A lone tryptophan, on a loop near several lysines and arginines, marked one edge of the site on this target, an HD domain-containing protein from Pseudomonadota. The binder was a 74-residue minibinder. Nothing was measured in a lab: structures were predicted, and each effect was judged from the computed interface.

Target: MSTDLIQLTRAADYAARQHIAQRRKGERAEPYINHLTEVAALLAEATDGSDVVLLMGGLLHDTLEDTDATHEDLVERFGPEVAALVAEVTDDKSLPKEERKRLQIEKTAGKSRRAKLLKLADKTSNLRGLVASPPKGWPQERLRDYVVWAHDVVRSCRGLNPRLEAAFDAAHEEASRHYG

Starting binder: MSKEERLWRKIKKRFYNWLKENGLDGELTVDEAMELYDLFIADDDGQIDYGFTEEEKREFVEAFIEFYKEKKRQ

Computed backbone of the complex, before any changes:
Amino acid sequence: MSTDLIQLTRAADYAARQHIAQRRKGERAEPYINHLTEVAALLAEATDGSDVVLLMGGLLHDTLEDTDATHEDLVERFGPEVAALVAEVTDDKSLPKEERKRLQIEKTAGKSRRAKLLKLADKTSNLRGLVASPPKGWPQERLRDYVVWAHDVVRSCRGLNPRLEAAFDAAHEEASRHYG
Amino acid sequence: MSKEERLWRKIKKRFYNWLKENGLDGELTVDEAMELYDLFIADDDGQIDYGFTEEEKREFVEAFIEFYKEKKRQ
């Protein structure tokens, strides 16, 4: 009660350290760790905390993409299952923006159950943030387009977890009302 | 390899690709690149800001200009 709690708290500590200088884009400029802990909390609530690999994946899901962390770092610290999950949800930012957005929609259908749940929680947190603290300088049309895109990305993630779907649906409905 | 070296390499590649995709890949001064970097971050759909101070941004941009010149030669 255990090795899971120790691993989870170590993942949270590592994520906070790796993202220490990084912020969410909105006016509040929240520390980026706030997004990561929200994702982990959504996943924990949806699963009654039953999958520590998934929860650590939620905390760590941007480390390969947006920090100096390597796949080897994640394997050594958190094991191969966590590292594989993070790798699975790490996008190729070398591609043009519109291609990356299209590929997220297309590729998600083939991903693991854990990756799909993670994406659903991630987009839920992003939509909440879009309303609570919108990115500076985004016109309303762009904010609306993001809401539509987030819904499209997670279309293939539906049918897996009713609690998490309800959380996403609530965030999506509020964002749609706000920017619609 | 240092922390800054790996992350900076990722950001340089992303910024270069963003410049190309937007037709902004001509000659750049440091001051022009500073302004374009702010637009690059604002234009990205990701919700992360890397949190550079003004000094760190200038250091990054100066390193980026060397990377950029290398890429243009290829």

The binder's first helix lay along the target's L64–T70 loop. The end of its second helix and the following acidic loop met the target's Q22–K25 stretch, the tryptophan W138, and the basic residues K97, R100, K101 and R142. Each candidate added mutations to the incumbent, the best design so far.

## Candidate 1: D44Y/D45K

In the binder's loop, D44 formed a salt bridge with target R100, and D45 with target K101 and R142. In silico, the D44Y/D45K variant's affinity fell far below the starting design's, and no reliable pose emerged. Removing two negative charges and adding a positive one probably clashed with this basic patch, though neither mutation could be blamed individually.

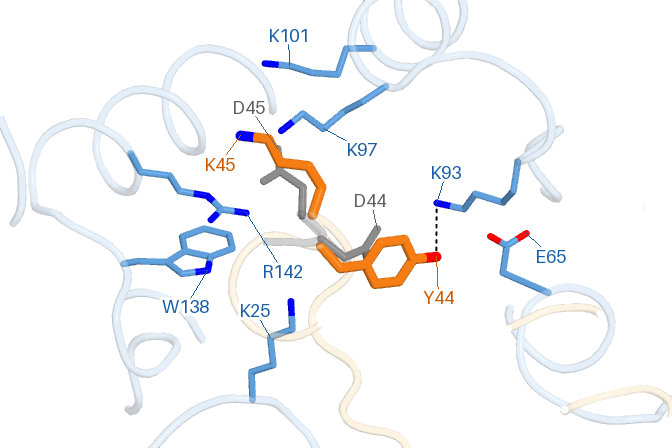
D44Y/D45K near target K97, K101 and R142, with old side chains gray, new ones orange and target residues blue. Here and below, any dashes link polar atoms that lie close in one sampled model; only those that persist from model to model count as bonds in the text.

## Candidate 2: A42Q/Y50M

A42, ending the second helix, hydrogen-bonded through its backbone to target W138 and R142, while loop residue Y50 only grazed the target. With A42Q/Y50M engineered in, the target was predicted to find the binder a tighter partner, and this became the incumbent. Q42 kept those bonds and also packed against target G137, hydrogen-bonding to its backbone. M50 made little contact, and binder D44 gained a salt bridge to target K93. Either mutation could have driven the gain.

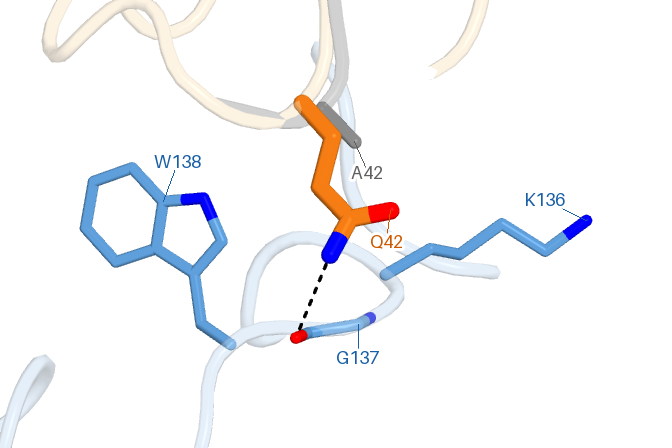
A42Q beside target K136, G137 and W138.

## Candidate 3: G46D

The binder was altered by G46D, at a loop glycine whose backbone hydrogen-bonded to target K25. Its modelled grip tightened, making this the new incumbent. D46 kept that bond and paired with target K93, despite the like charge of target E65 nearby. Binder D45 now packed against target W138, and binder Q47 bonded to target R24. Replacing a flexible glycine may have steadied the whole loop.

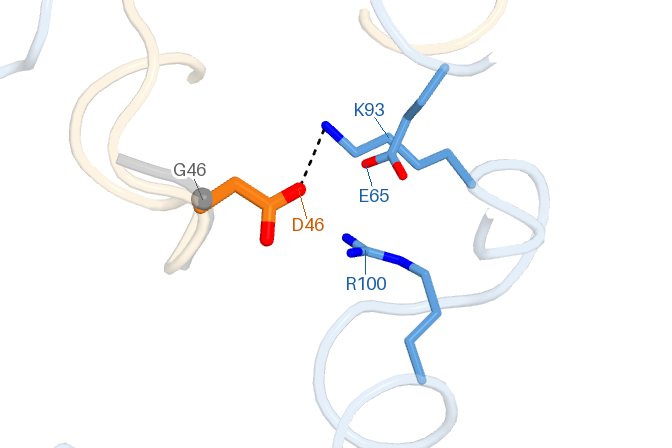
G46D among target E65, K93 and R100.

## Candidate 4: Q47M/I48P

Further along the loop, Q47 hydrogen-bonded to target R24 and K25, and I48 packed against target Q22, Y32 and D66. With Q47M/I48P, predicted binding weakened. M47 lost the R24 bond, as suited a nonpolar side chain, while P48 kept isoleucine's neighbours. The missing bond or a stiffened backbone could have been responsible.

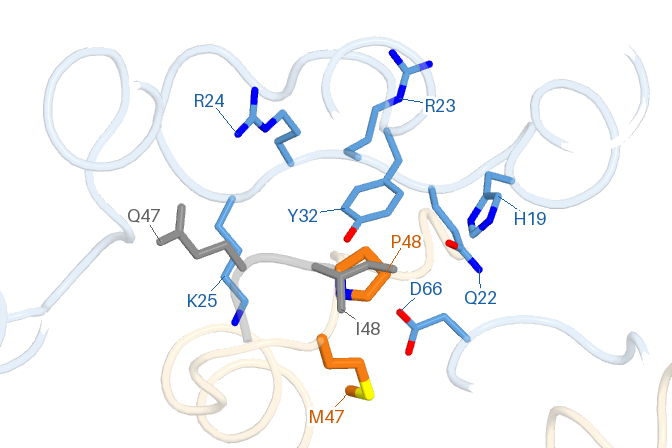
Q47M/I48P near target Q22, R24, K25 and Y32.

## Candidate 5: Q42F

Binder Q42 touched target G137, W138 and R142. In silico, the Q42F variant's affinity was on par with the incumbent's, which stayed in place. F42 gave up the hydrogen bonds to G137 and W138 but packed against both, apparently an even trade.

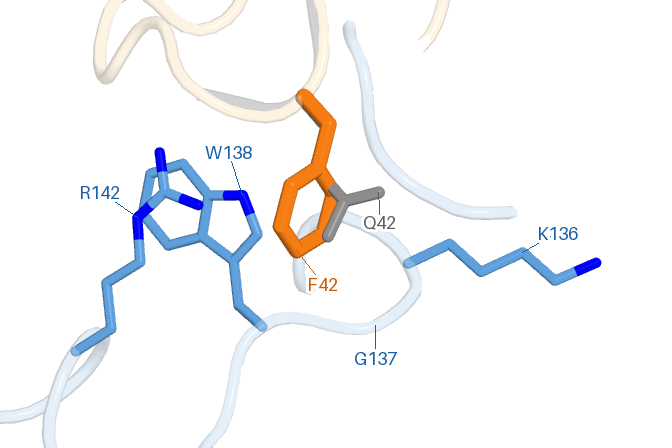
Q42F beside target G137, W138 and R142.

## Candidate 6: R14Y/Q42F

R14, on the first helix, paired with target D66, bonded to the backbone of target E65 and packed against target K93; Q42 bonded to target G137. With R14Y/Q42F built in, the target was expected to find a far looser partner. The complex could not be modelled with confidence. Since Q42F alone had been neutral, suspicion fell on losing the arginine, or on the combination.

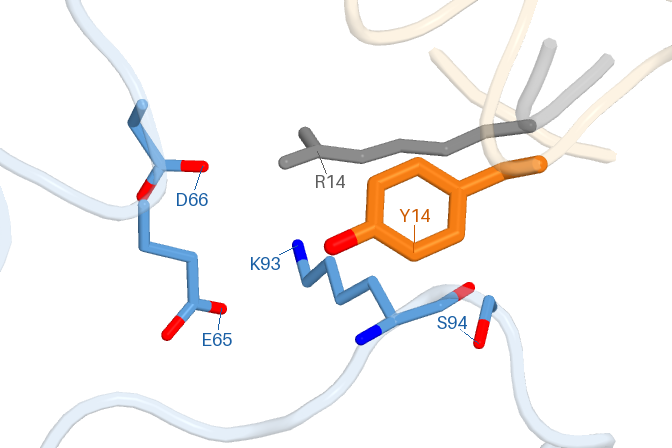
R14Y laid onto the earlier design's pose, near target E65, D66 and K93.

## Candidate 7: Q42F/I48P

The binder received Q42F/I48P, changing residues that rested against target G137 and Y32, respectively. Its predicted grip loosened greatly. Both new residues still packed against the target, but backbone bonds from binder D46 to target K25 and binder L7 to target D68 disappeared. The proline may have shifted how the binder sat.

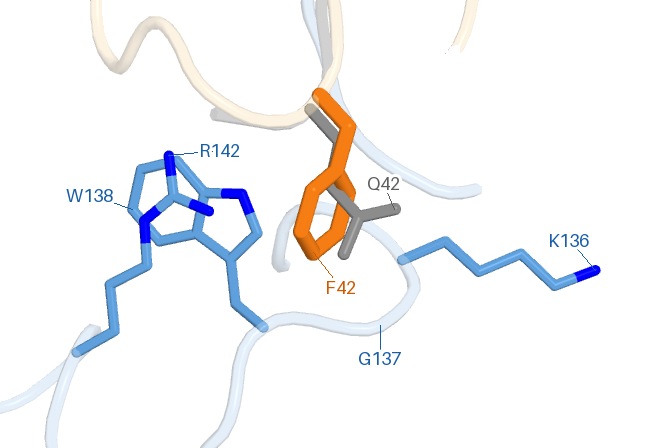
The Q42F mutation of this pair, beside target G137, W138 and R142.

## Candidate 8: R14Y/N17F

On the first helix, R14 held its salt bridge to target D66, while N17 just brushed target S94. With R14Y/N17F, computed binding weakened. Y14 retained the contacts with target E65 and K93, and F17 packed against S94. However, the salt bridge was gone, as were the bonds from binder E4 and L7 to target D68. Aromatic packing seemingly could not make up for them.

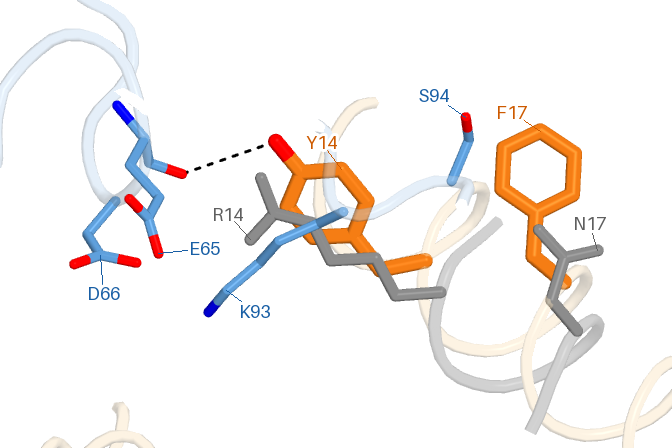
R14Y/N17F near target E65, D66, K93 and S94.

## Candidate 9: D46S

Binder D46 paired with target K93 and lay near target E65. In silico, the D46S variant's affinity matched the incumbent's, and the aspartate was retained. S46 kept the backbone bond to target K25 but shed both the attraction and the repulsion. These may have cancelled, suggesting that the earlier gain owed more to replacing glycine than to adding charge.

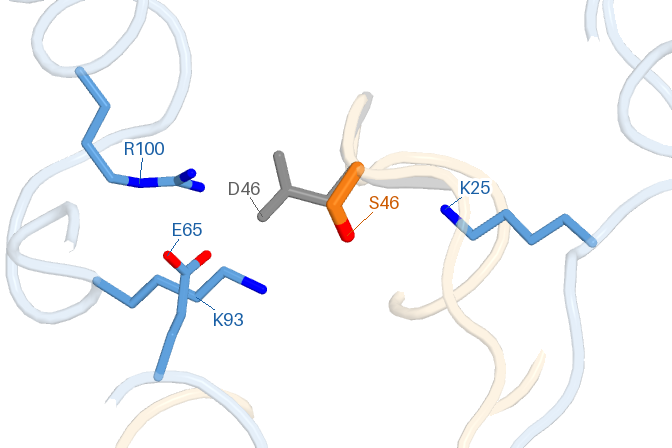
D46S among target K25, E65, K93 and R100.

## Candidate 10: R14P

Binder R14 engaged target E65, D66 and K93. With R14P introduced, the target was predicted to find a much looser partner. P14 kept only the packing against K93, and binder E4 and L7 lost their bonds to target D68. Besides removing the charge, proline probably distorted the helix, since it cannot donate a backbone hydrogen bond.

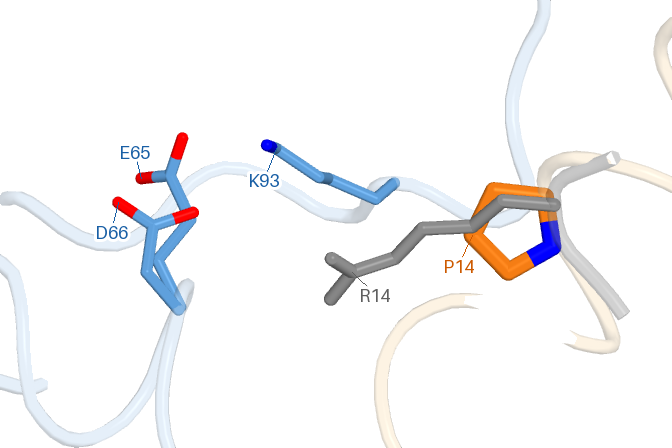
R14P near target E65, D66 and K93.

## Candidate 11: N17F/I48P

The binder was changed by N17F/I48P, where N17 had skimmed target S94 and I48 had lain against target Q22, Y32 and D66. Its modelled grip slackened sharply. F17 reached target L95 and P96, and P48 kept its neighbours. Yet binder E4 and L7 lost their bonds to target D68, and binder I41 its bond to target K25, hinting at a wider displacement.

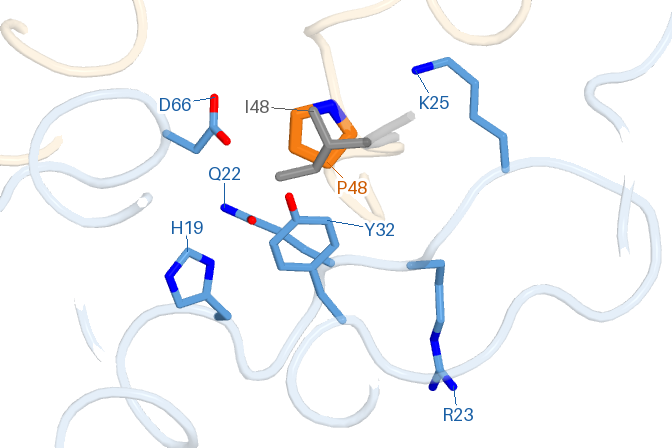
The I48P mutation of this pair, near target Q22, Y32 and D66.

## Candidate 12: I48P

Here binder I48, nestled against target Q22, Y32 and D66, was mutated alone. With I48P, predicted binding weakened. Proline touched the same residues, but binder Q42 lost bonds to target G137 and R142, and binder D45 its salt bridge to target K97. The rigid ring probably reshaped the loop, consistent with the decline in every candidate carrying it.

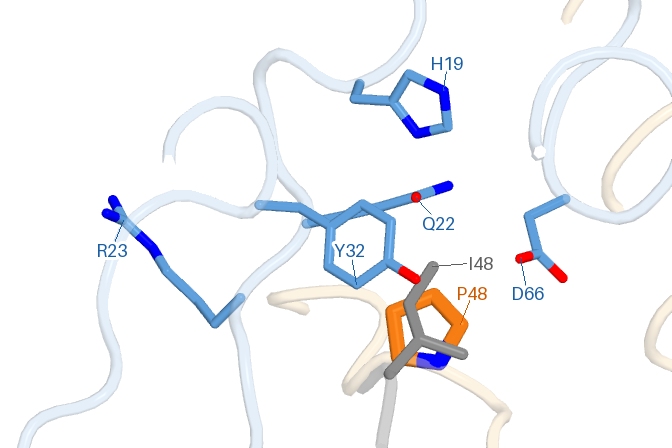
I48P near target Q22, R23, Y32 and D66.

## Candidate 13: D45E

Binder D45 formed salt bridges with target K97, K101 and R142 and packed against target W138 and Y146. In silico, the D45E variant's affinity declined relative to the incumbent's. E45 lost K97 and W138, and binder Q42 lost its bonds to G137 and R142 on the target. The charge was unchanged, so one extra methylene was apparently too much for this spot.

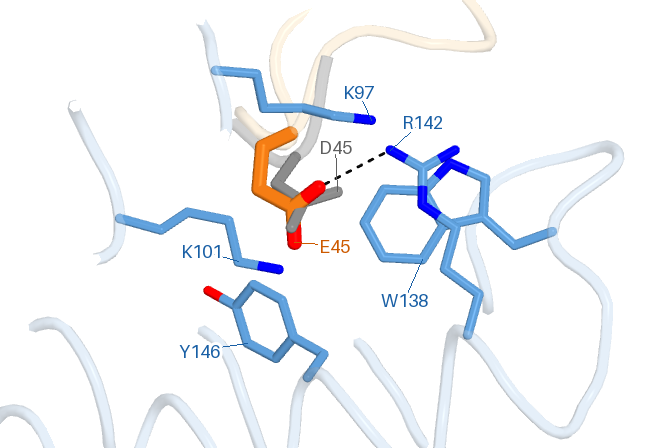
D45E among target K97, K101, W138, R142 and Y146.

## Candidate 14: L24I

L24, in a binder loop, had no persistent contact with the target. With L24I engineered in, the target was expected to find an essentially unchanged partner, and the mutation was not kept. Isoleucine also stayed clear, so this conservative swap likely left the interface alone.

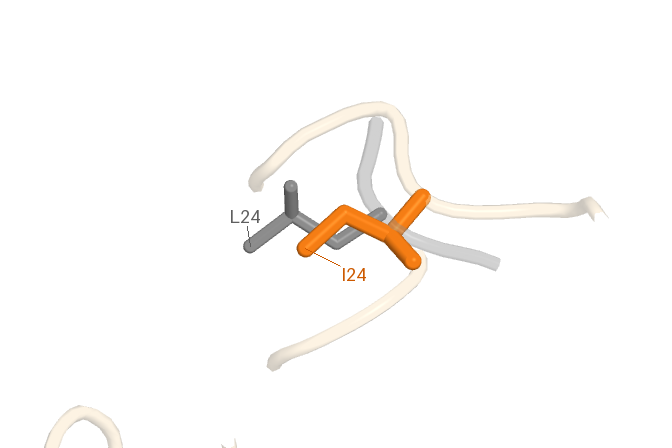
L24I, with no target residue close enough to draw.

## Candidate 15: I65V

The binder was altered by I65V, at a third-helix position away from the interface. Its computed grip stayed about as it was, and the incumbent stood. Valine made no lasting target contact either, and losing a methyl group there seemed harmless.

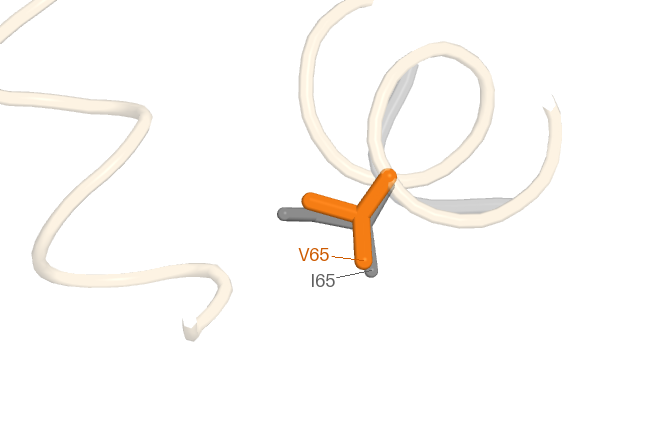
I65V, with no target residue within drawing range.

## Candidate 16: D45E/D46M

Binder D45 paired with target K97, K101 and R142, and binder D46 with target K93. With D45E/D46M, predicted binding weakened greatly. E45 again lacked the K97 salt bridge, while M46 merely packed against target D66 and K93. Bonds to target R24 and D68 also vanished. The drop exceeded that for D45E alone, so a bulky nonpolar residue among these charges probably added to the damage.

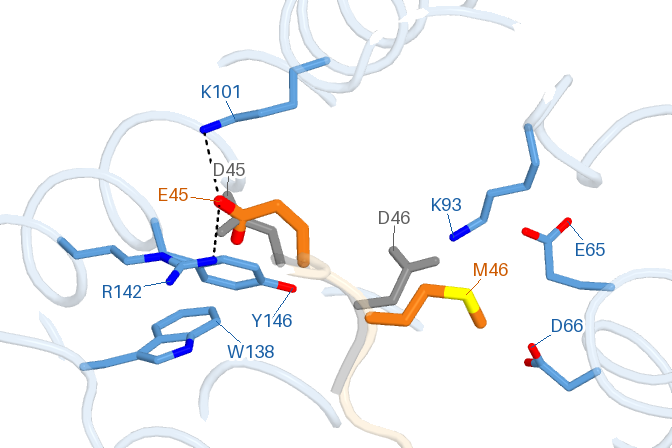
D45E/D46M near target D66, K93, K101 and R142.

## Candidate 17: N22K

N22, on the binder's first helix, did not steadily touch the target. In silico, the N22K variant's affinity was level with the incumbent's, so it was set aside. The lysine found no partner either, and was presumably too remote for its charge to matter.

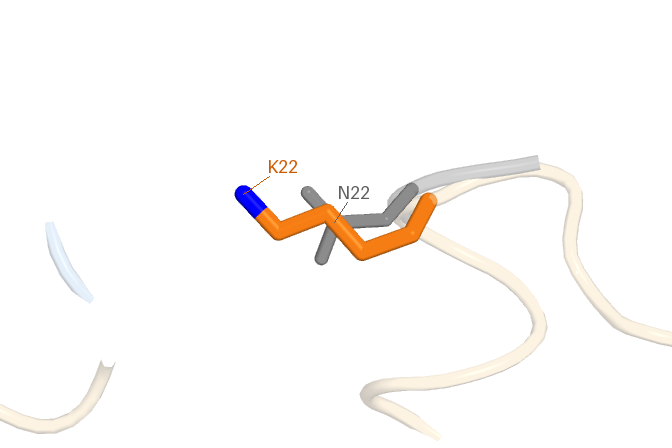
N22K, with no target residue near enough to show.

## Candidate 18: L7M

L7, on the first helix, packed against target T67 and bonded through its backbone to target D68. With L7M in place, the target was predicted to find a looser partner. M7 made only glancing contacts, and binder E4 also lost its bond to D68. Branched leucine probably seated the helix better than flexible methionine.

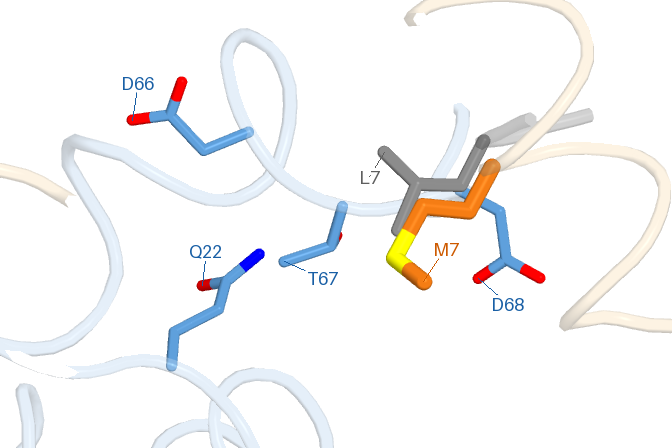
L7M near target Q22, D66, T67 and D68.

## What the target wants

The best design was candidate 3, carrying A42Q/G46D/Y50M. Its interface was modelled with confidence, and its predicted binding was far better than the starting design's.

Final binder: MSKEERLWRKIKKRFYNWLKENGLDGELTVDEAMELYDLFIQDDDDQIDMGFTEEEKREFVEAFIEFYKEKKRQ

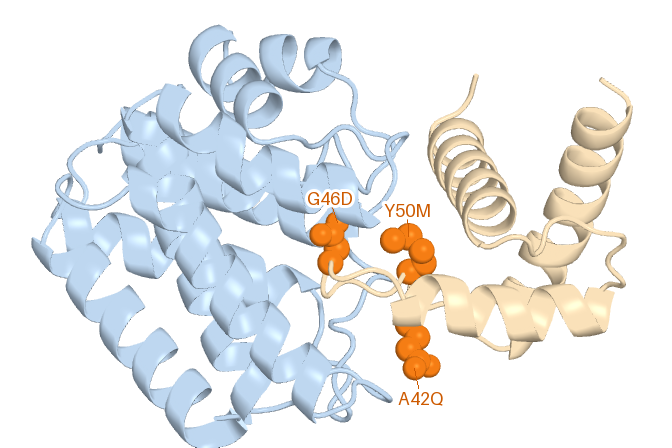
The final complex, with the target pale blue, the binder pale orange and side chains that differ from the start as orange spheres.

The predictions favored two anchors. One was the binder's first helix, with leucine at 7 against target T67 and arginine at 14 paired with target D66. The other was the acidic loop, with a short aspartate at 45 among target K97, K101 and R142, and isoleucine at 48 against target Y32. Binder D44 and Q47 added polar contacts, though neither was tested alone.

Binder position 46 did best with a small polar residue, aspartate or serine, and position 42 accepted glutamine or phenylalanine. The tested changes at 22, 24 and 65, off the interface, made little difference. The predictions argued against proline at 14 or 48, tyrosine at 14 (tried only in pairs), methionine at 7, a longer side chain at 45, and stripping the negative charge from 44 and 45 together.